The target is a putative low-complexity protein from Allocoleopsis franciscana.

Target sequence: MSKTNLSGADLSKANLSQADLTMADLWGMNLSEADLTGANLAGANLWGANLAGANLSEANLSGANLEEADLTGATLKGIDLSTVDLTRASLGGAIMPDGTIYNEKNPSLNQLPTPETQ

Starting minibinder: SKEELKQLRIYVKYLVYQYFGNADNEELIDSILEEAINDPEYEYVELKDEFVSLVEKIIKKRQ

Computed backbone of the complex, before any changes:
């Protein structure tokens, strides 16, 4: 459902694998524990979205806005985060693109590229 | 419910950010949330967009 404004409560645990969600307006949506494997979220607005425990493995997040998003315990394997805005996002316990667990105690150890990094 | 209120607060925070340029004022966010959920129109709110419209009215009234 591309660019569809969805009720936040209706998407928890949703099966959205391989979905085309390019440029979707998903801000503040509840996507906790959703299956987003291989989904195309390029340019999507996920500001403040709840993605806790979601599976985003191999998803396309190019240019997506994940500011304030809750990604605690999410799986981000195989994702390129270099163009993603993660300002103030929560990443505790997330499985990072390289398969390692996000290190909350020493955030510098996570070696994340950010949109503002050159 | 507590979980529902948490979600509604996220909606308010986003709208405060859009209208005021930042969302650092937690007291303002909570005040707008409280006004919204106590508005008689809230009884009829079933969708995100309906809640967003209600909150936008509150924000515009306060500006």
């Amino acid at each position: 459902m591309s660019k569809t404004n969805l009720s936040g409560a209706d998407l928890s645990k949703a099966n959205l694998s391989q979905a085309d969600l390019t440029m979707a307006d998903l801000w503040g949506m509840n996507l906790s524990e959703a299956d987003l494997t291989g989904a195309n979220l390029a340019g999507a607005n996920l500001w403040g979205a709840n993605l806790a425990g979601a599976n985003l493995s191999e998803a396309n997040l190019s240019g997506a806005n994940l500011e304030e998003a809750d990604l605690t315990g999410a799986t981000l394997k195989g994702i390129d985060l270099s163009t993603v805005d993660l300002t103030r996002a929560s990443l505790g316990g997330a499985i990072m693109p390289d398969g390692t667990i996000y290190n909350e105690k020493n955030p510098s150890l996570n070696q994340l590229p950010t949109p503002e990094t050159q | 419910s507590k979980e529902e209120l948490k979600q509604l607060r996220i909606y308010v925070k986003y709208l405060v950010y859009q209208y005021f340029g930042n969302a650092d004022n937690e007291e303002l966010i909570d005040s707008i949330l409280e006004e919204a959920i106590n508005d008689p129109e809230y009884e009829y709110v079933e969708l995100k967009d309906e809640f967003v419209s209600l909150v936008e009215k509150i924000i515009k009234k306060r500006q």

All structures and binding changes here are a computer model's predictions, not experimental observations.

The first round makes the replacements E4K and L5E in the binder's first helix, where neither original residue keeps in contact with the target. Predicted affinity rises, and this becomes the baseline. K4 now rests against target T4, E5 stays off the interface, and binder Q7 gains a hydrogen bond to the backbone of target A9. The long lysine chain may help, but its effect can't be separated from that of L5E.

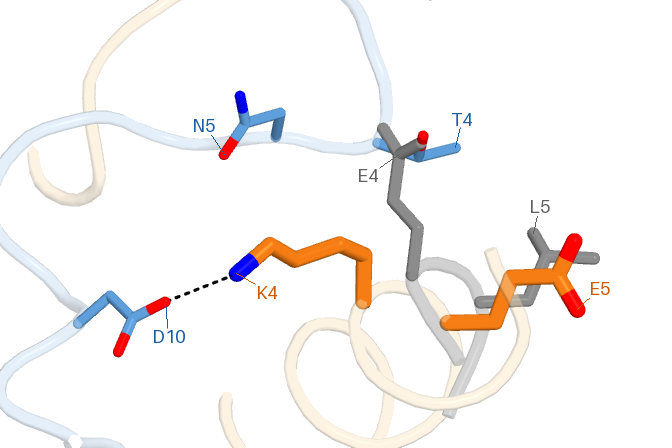
E4K and L5E near target T4, N5 and D10, with old side chains gray, new ones orange and target residues blue. Throughout, dashed lines are the polar contacts of just the one model drawn; only those that persist from model to model count as bonds in the text.

Round 2 combines Y14V and E43W. Binder Y14 lies against target W27 and W47, while E43, in the third helix, has no lasting contact. Predicted binding is far weaker, and the model can't place the binder reliably. Valine is probably too small to cover both tryptophans, though the bulky addition at 43 could also contribute.

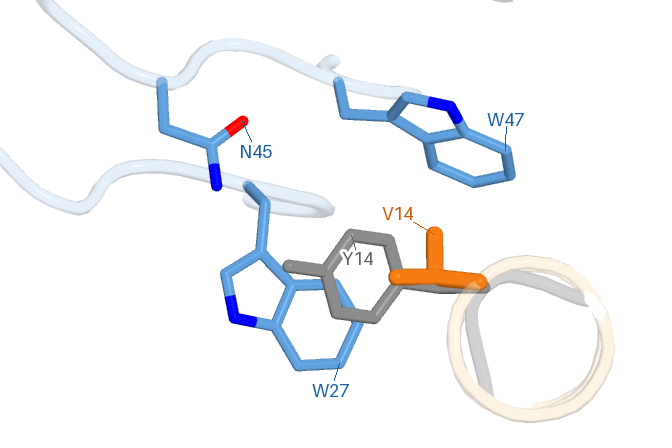
Y14V overlaid on the baseline pose, with target W27, N45 and W47.

Next is L8F, at a first-helix leucine that leans on target L6. The variant ranks lower, and its position on the target is uncertain. A rigid aromatic ring may fit this spot less well than an aliphatic chain.

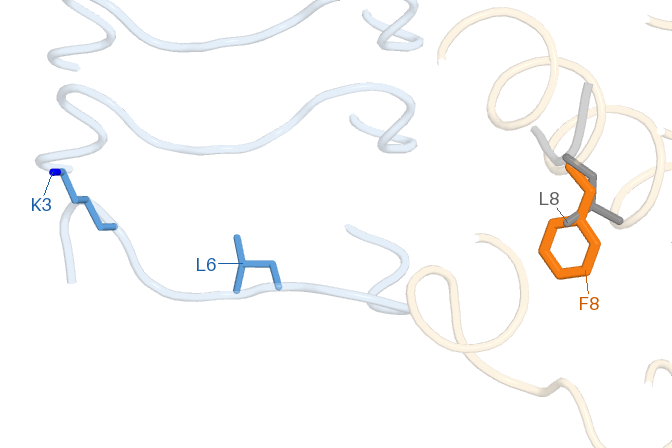
L8F beside target K3 and L6.

Round 4 replaces two tyrosines, with Y11M and Y42L. Binder Y11 sits against target W27 and G28, and Y42, in the third helix, makes no consistent contact. The modelled interface improves, so both replacements are kept. M11 reaches target L6 as well as W27, L42 brushes target M1 and T4, and binder E46 gains a main-chain hydrogen bond with target L6. Flexible methionine plausibly settles between those hydrophobic side chains more easily than tyrosine, although neither replacement is tested alone.

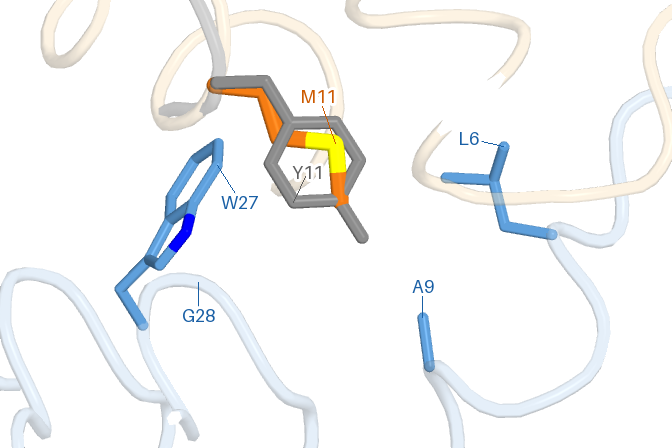
Y11M among target L6, A9, W27 and G28.

E3Y and Q7I follow, both in the first helix. Binder E3 only grazes target N30, whereas Q7 hydrogen-bonds to the backbone at target A9 and G28. Predicted affinity falls sharply, with no dependable binding arrangement. Isoleucine's side chain can't make those hydrogen bonds, which is the likelier explanation, but E3Y may share the cost.

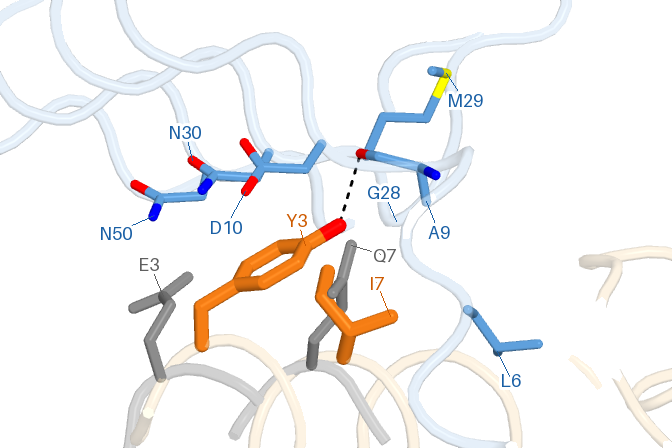
Q7I and E3Y, with target residues including A9, G28 and N30.

Round 6 pairs L8I with E46V. Binder L8 touches target T4 and L6, and E46, in a loop, makes main-chain hydrogen bonds with target L6 and S7. This design is predicted to bind better and takes over as the baseline. I8 contacts target M1 and L6, and the backbone of V46 pairs with target S7 and G8. Binder Y14 also gains a hydrogen bond to target N45, L15 meets target W27, and E43 meets target K3. Valine favors an extended backbone, which could suit this pairing, but the gain belongs to the two replacements together.

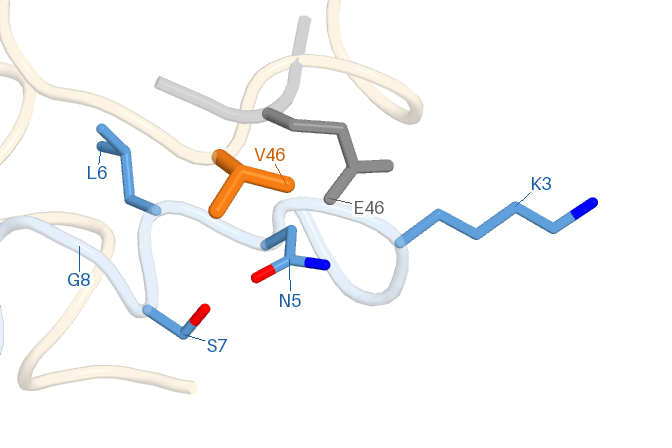
E46V alongside target K3, N5, L6, S7 and G8.

Then comes I10F, where the binder's first-helix isoleucine nestles against target W47 and G48. The modelled interface deteriorates badly, and the binder has no clear placement. Glycine lets a side chain come close to the target backbone, so there may be little room for a larger ring.

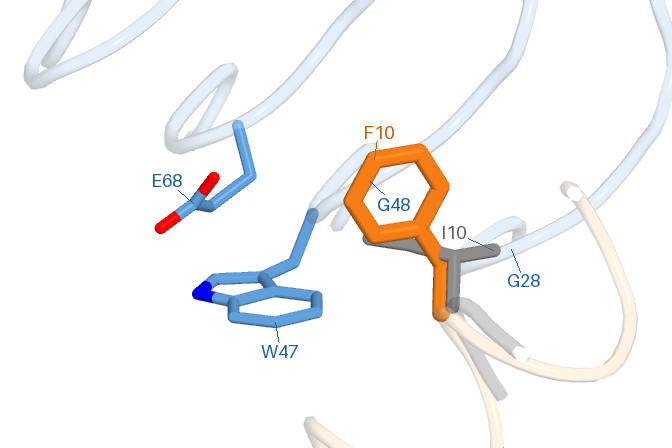
I10F with target G28, W47, G48 and E68.

Round 8 tries Y14R by itself. The binder's tyrosine now touches target W27 and W47 and hydrogen-bonds to N45. The variant ranks far lower, without a trustworthy model of the complex. Arginine can stack on tryptophan and donate hydrogen bonds, but apparently it can't reproduce the fit of a rigid ring with a polar tip.

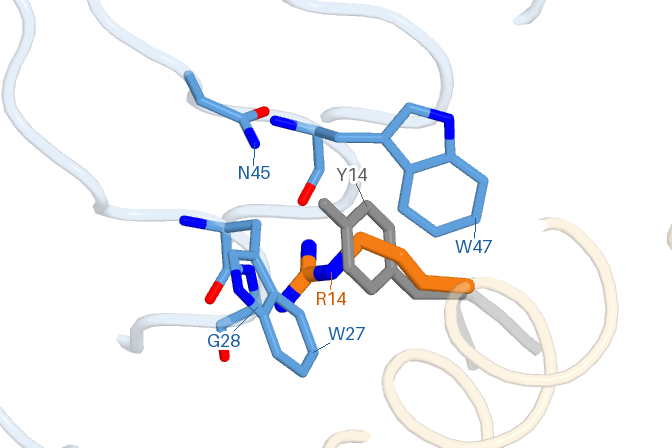
Y14R superimposed on the baseline pose, with target W27, G28, N45 and W47.

K13M and V46I are tested together. Binder K13, in the first helix, lies along target W47 and forms a salt bridge with E68, while V46 pairs its backbone with target S7 and G8. Predicted binding is much weaker, and the model settles on no convincing pose. Methionine offers a greasy chain but no charge for E68. That is a plausible cause, though the extra bulk at 46 may matter too.

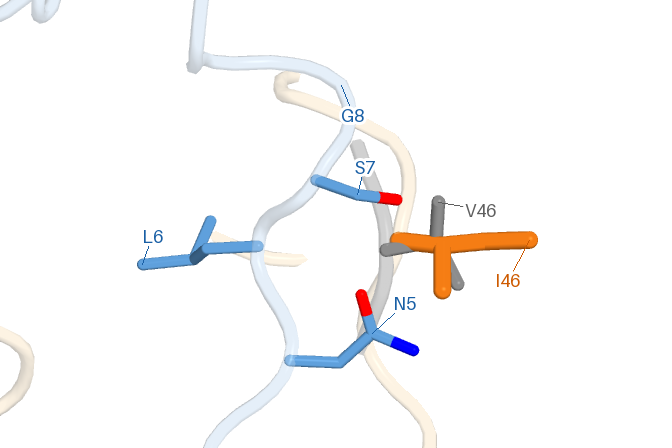
V46I overlaid on the baseline pose, beside target N5, L6, S7 and G8.

Round 10 brings Y14F and E43Q. Binder Y14 holds its contacts with target W27, W47 and N45, and E43 rests against target K3. Predicted affinity falls steeply, leaving the docking uncertain. Phenylalanine keeps the ring but lacks the hydroxyl, suggesting that the bond to N45 matters. However, E43Q also removes a negative charge beside a target lysine, so the hydroxyl's role isn't isolated.

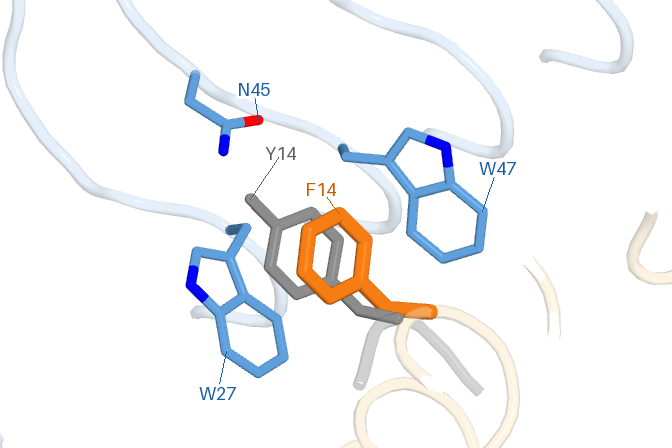
Y14F with target W27, N45 and W47.

The next replacement is L15I, at a first-helix leucine touching target W27. It ranks higher and is carried forward. I15 still touches W27. Binder K48 gains contact with target A9 but loses a salt bridge to target D25, and V46 loses its main-chain bond to target S7. The different branching may adjust the fit around W27, but these contacts don't clearly explain the gain.

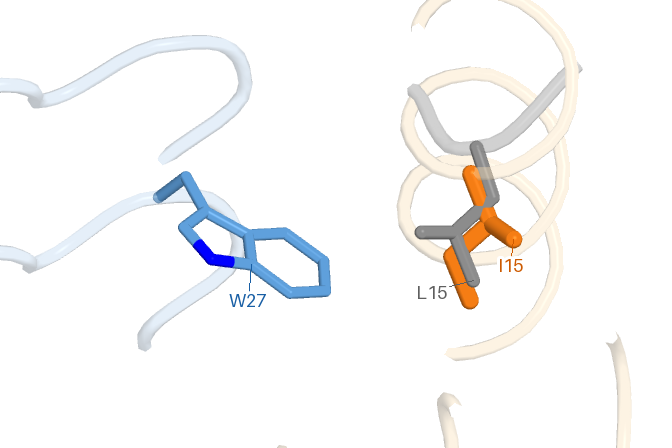
L15I next to target W27.

Round 12 makes I37M and K48A. Binder I37, in the second helix, touches target M1. K48, in the fourth, runs against target A9, W27 and M29 and hydrogen-bonds to the backbone at D25 and W27. The design is predicted to bind far worse, and its pose is unreliable. Alanine has neither lysine's reach nor its amino group, making K48A the stronger suspect of the two.

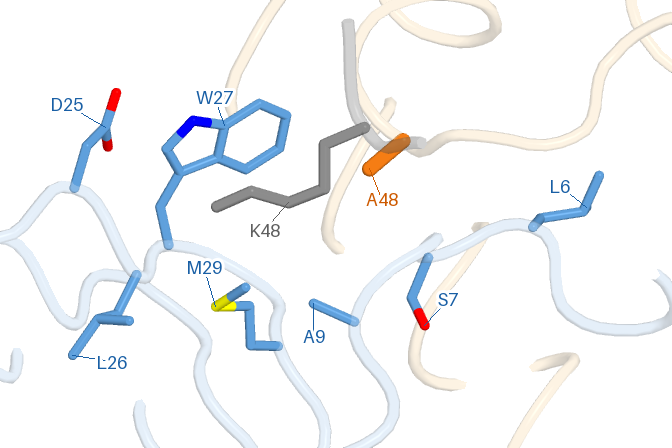
K48A facing target residues including A9, D25, W27 and M29.

Y14E and K48Y then change the binder tyrosine that spans target W27 and W47 and the lysine that bonds to the backbone at target D25 and W27. The modelled interface deteriorates severely, with no well-defined complex. Glutamate would put a negative charge against the tryptophans, and tyrosine is unlikely to match lysine's bonds to backbone carbonyls. Either could account for the loss.

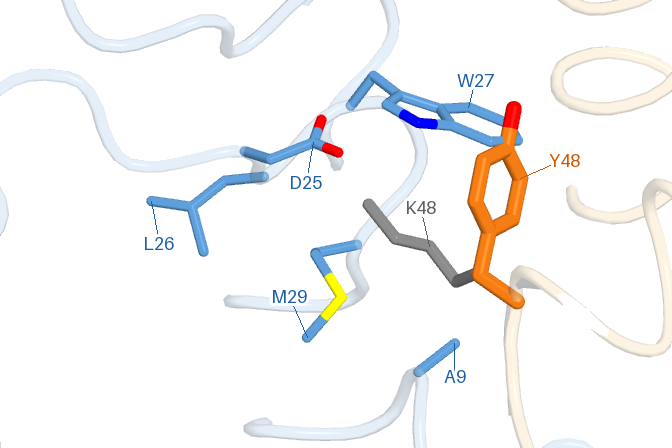
K48Y superimposed on the baseline pose, with target A9, D25, L26, W27 and M29.

Round 14 is N22D, in a binder loop with no regular target contact. Predicted affinity is essentially unchanged, and the baseline keeps N22. The aspartate also stays clear of the target, presumably too far away for its charge to matter.

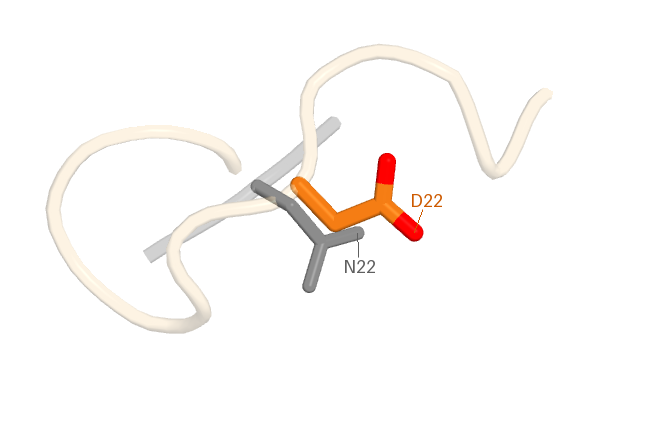
N22D, with no target residue near enough to draw.

V46S changes the binder loop residue whose backbone bonds to target G8. Predicted binding is weaker. Serine keeps that bond, so the contacts don't explain the drop. Valine may simply hold the loop in a suitable shape better than serine does.

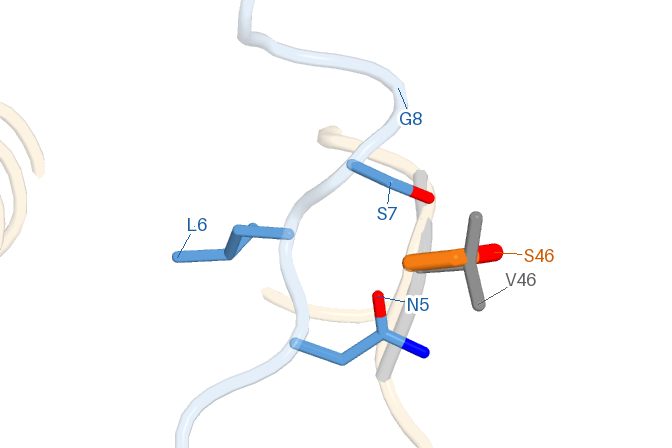
V46S alongside target N5, L6, S7 and G8.

Round 16 tests K13L alone, at the binder lysine that touches target W47 and pairs with E68. It ranks much lower, and the model can't dock it with confidence. Leucine, like methionine earlier, is hydrophobic but uncharged. With no second replacement involved, this is better evidence that the position needs lysine's reach and positive tip.

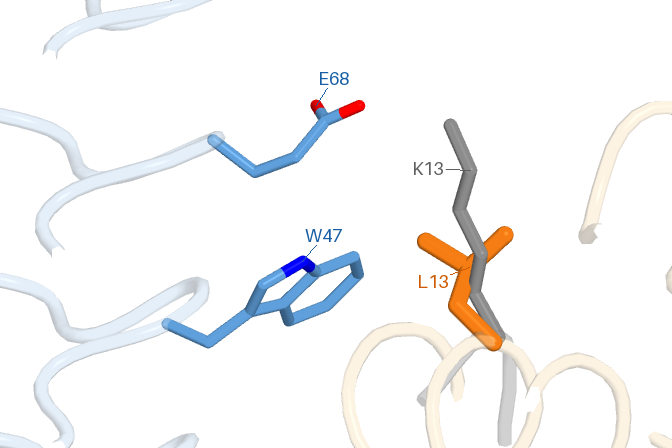
K13L overlaid on the baseline pose, with target W47 and E68.

I8L restores the binder's original leucine, accompanied by L47E in the loop. I8 contacts target M1, T4 and L6, while L47 only skims target L6 and G8. Predicted affinity rises, and both replacements join the baseline. L8 lightly touches target T4 and L6, and E47 remains in glancing contact with target L6 and G8, so the contacts offer no clear reason. Leucine's preference for helices or a more polar loop surface might help.

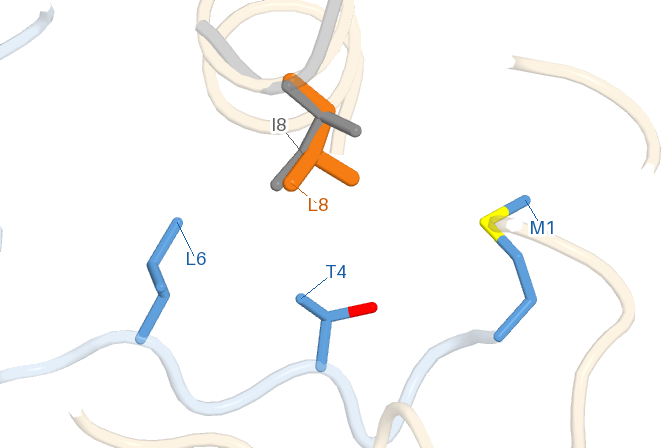
I8L near target M1, T4 and L6.

Round 18 combines Q7S and L42I. Binder Q7 hydrogen-bonds to the backbone at target A9 and G28, and L42 just grazes target T4. The variant is predicted to bind much worse, with no credible placement. Serine is polar but probably too short to bridge those backbone sites. This agrees with Q7I, although both tests include a second replacement.

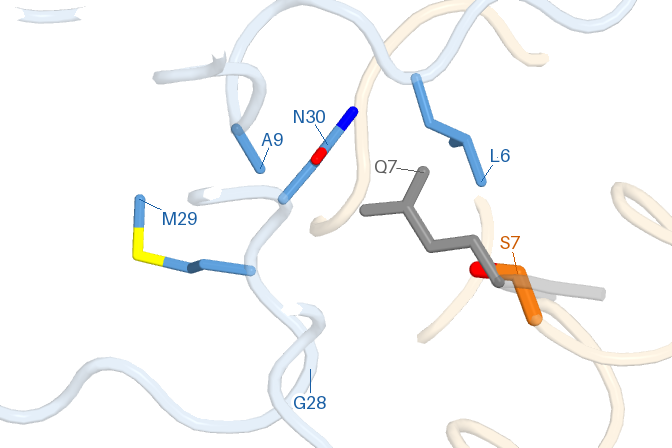
Q7S with target L6, A9, G28, M29 and N30.

The best design overall is the one from round 17. It carries E4K, L5E, Y11M, L15I, Y42L, E46V and L47E, ranks far higher than the start, and has a confidently predicted interface.

Final sequence: SKEKEKQLRIMVKYIVYQYFGNADNEELIDSILEEAINDPELEYVVEKDEFVSLVEKIIKKRQ

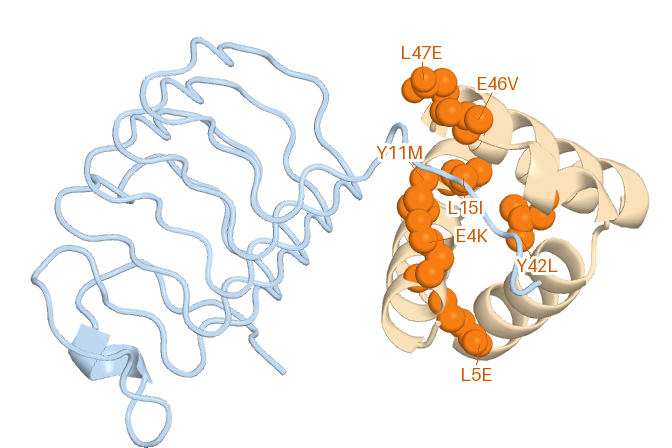
The final complex, with the target pale blue, the binder pale orange and side chains that differ from the start as orange spheres.

The predictions favor a binder that covers the target's two loop tryptophans with closely fitting side chains. Binder M11, I15 and V52 provide hydrophobic contact with target W27, and I10 fits against target W47 and G48. Binder Y14 spans both tryptophans and hydrogen-bonds to target N45, and every variant that replaces it ranks far lower.

Around that patch, the model favors long polar side chains. Binder K13 lies along target W47 and reaches E68, while Q7 and K48 hydrogen-bond to the target backbone, though replacements of those two are only tested in pairs. In the final model, binder K6 also pairs with target D70, and K4 bonds to the backbone of target N5. Binder V45 and V46 make main-chain bonds with target L6 and G8, with valine preferred to serine at 46.

On these predictions, avoid phenylalanine at binder positions 8 and 10, uncharged hydrophobic residues at 13, and giving up Y14, Q7 or K48. Keeping those anchors while adjusting the residues around them is the approach the model favors.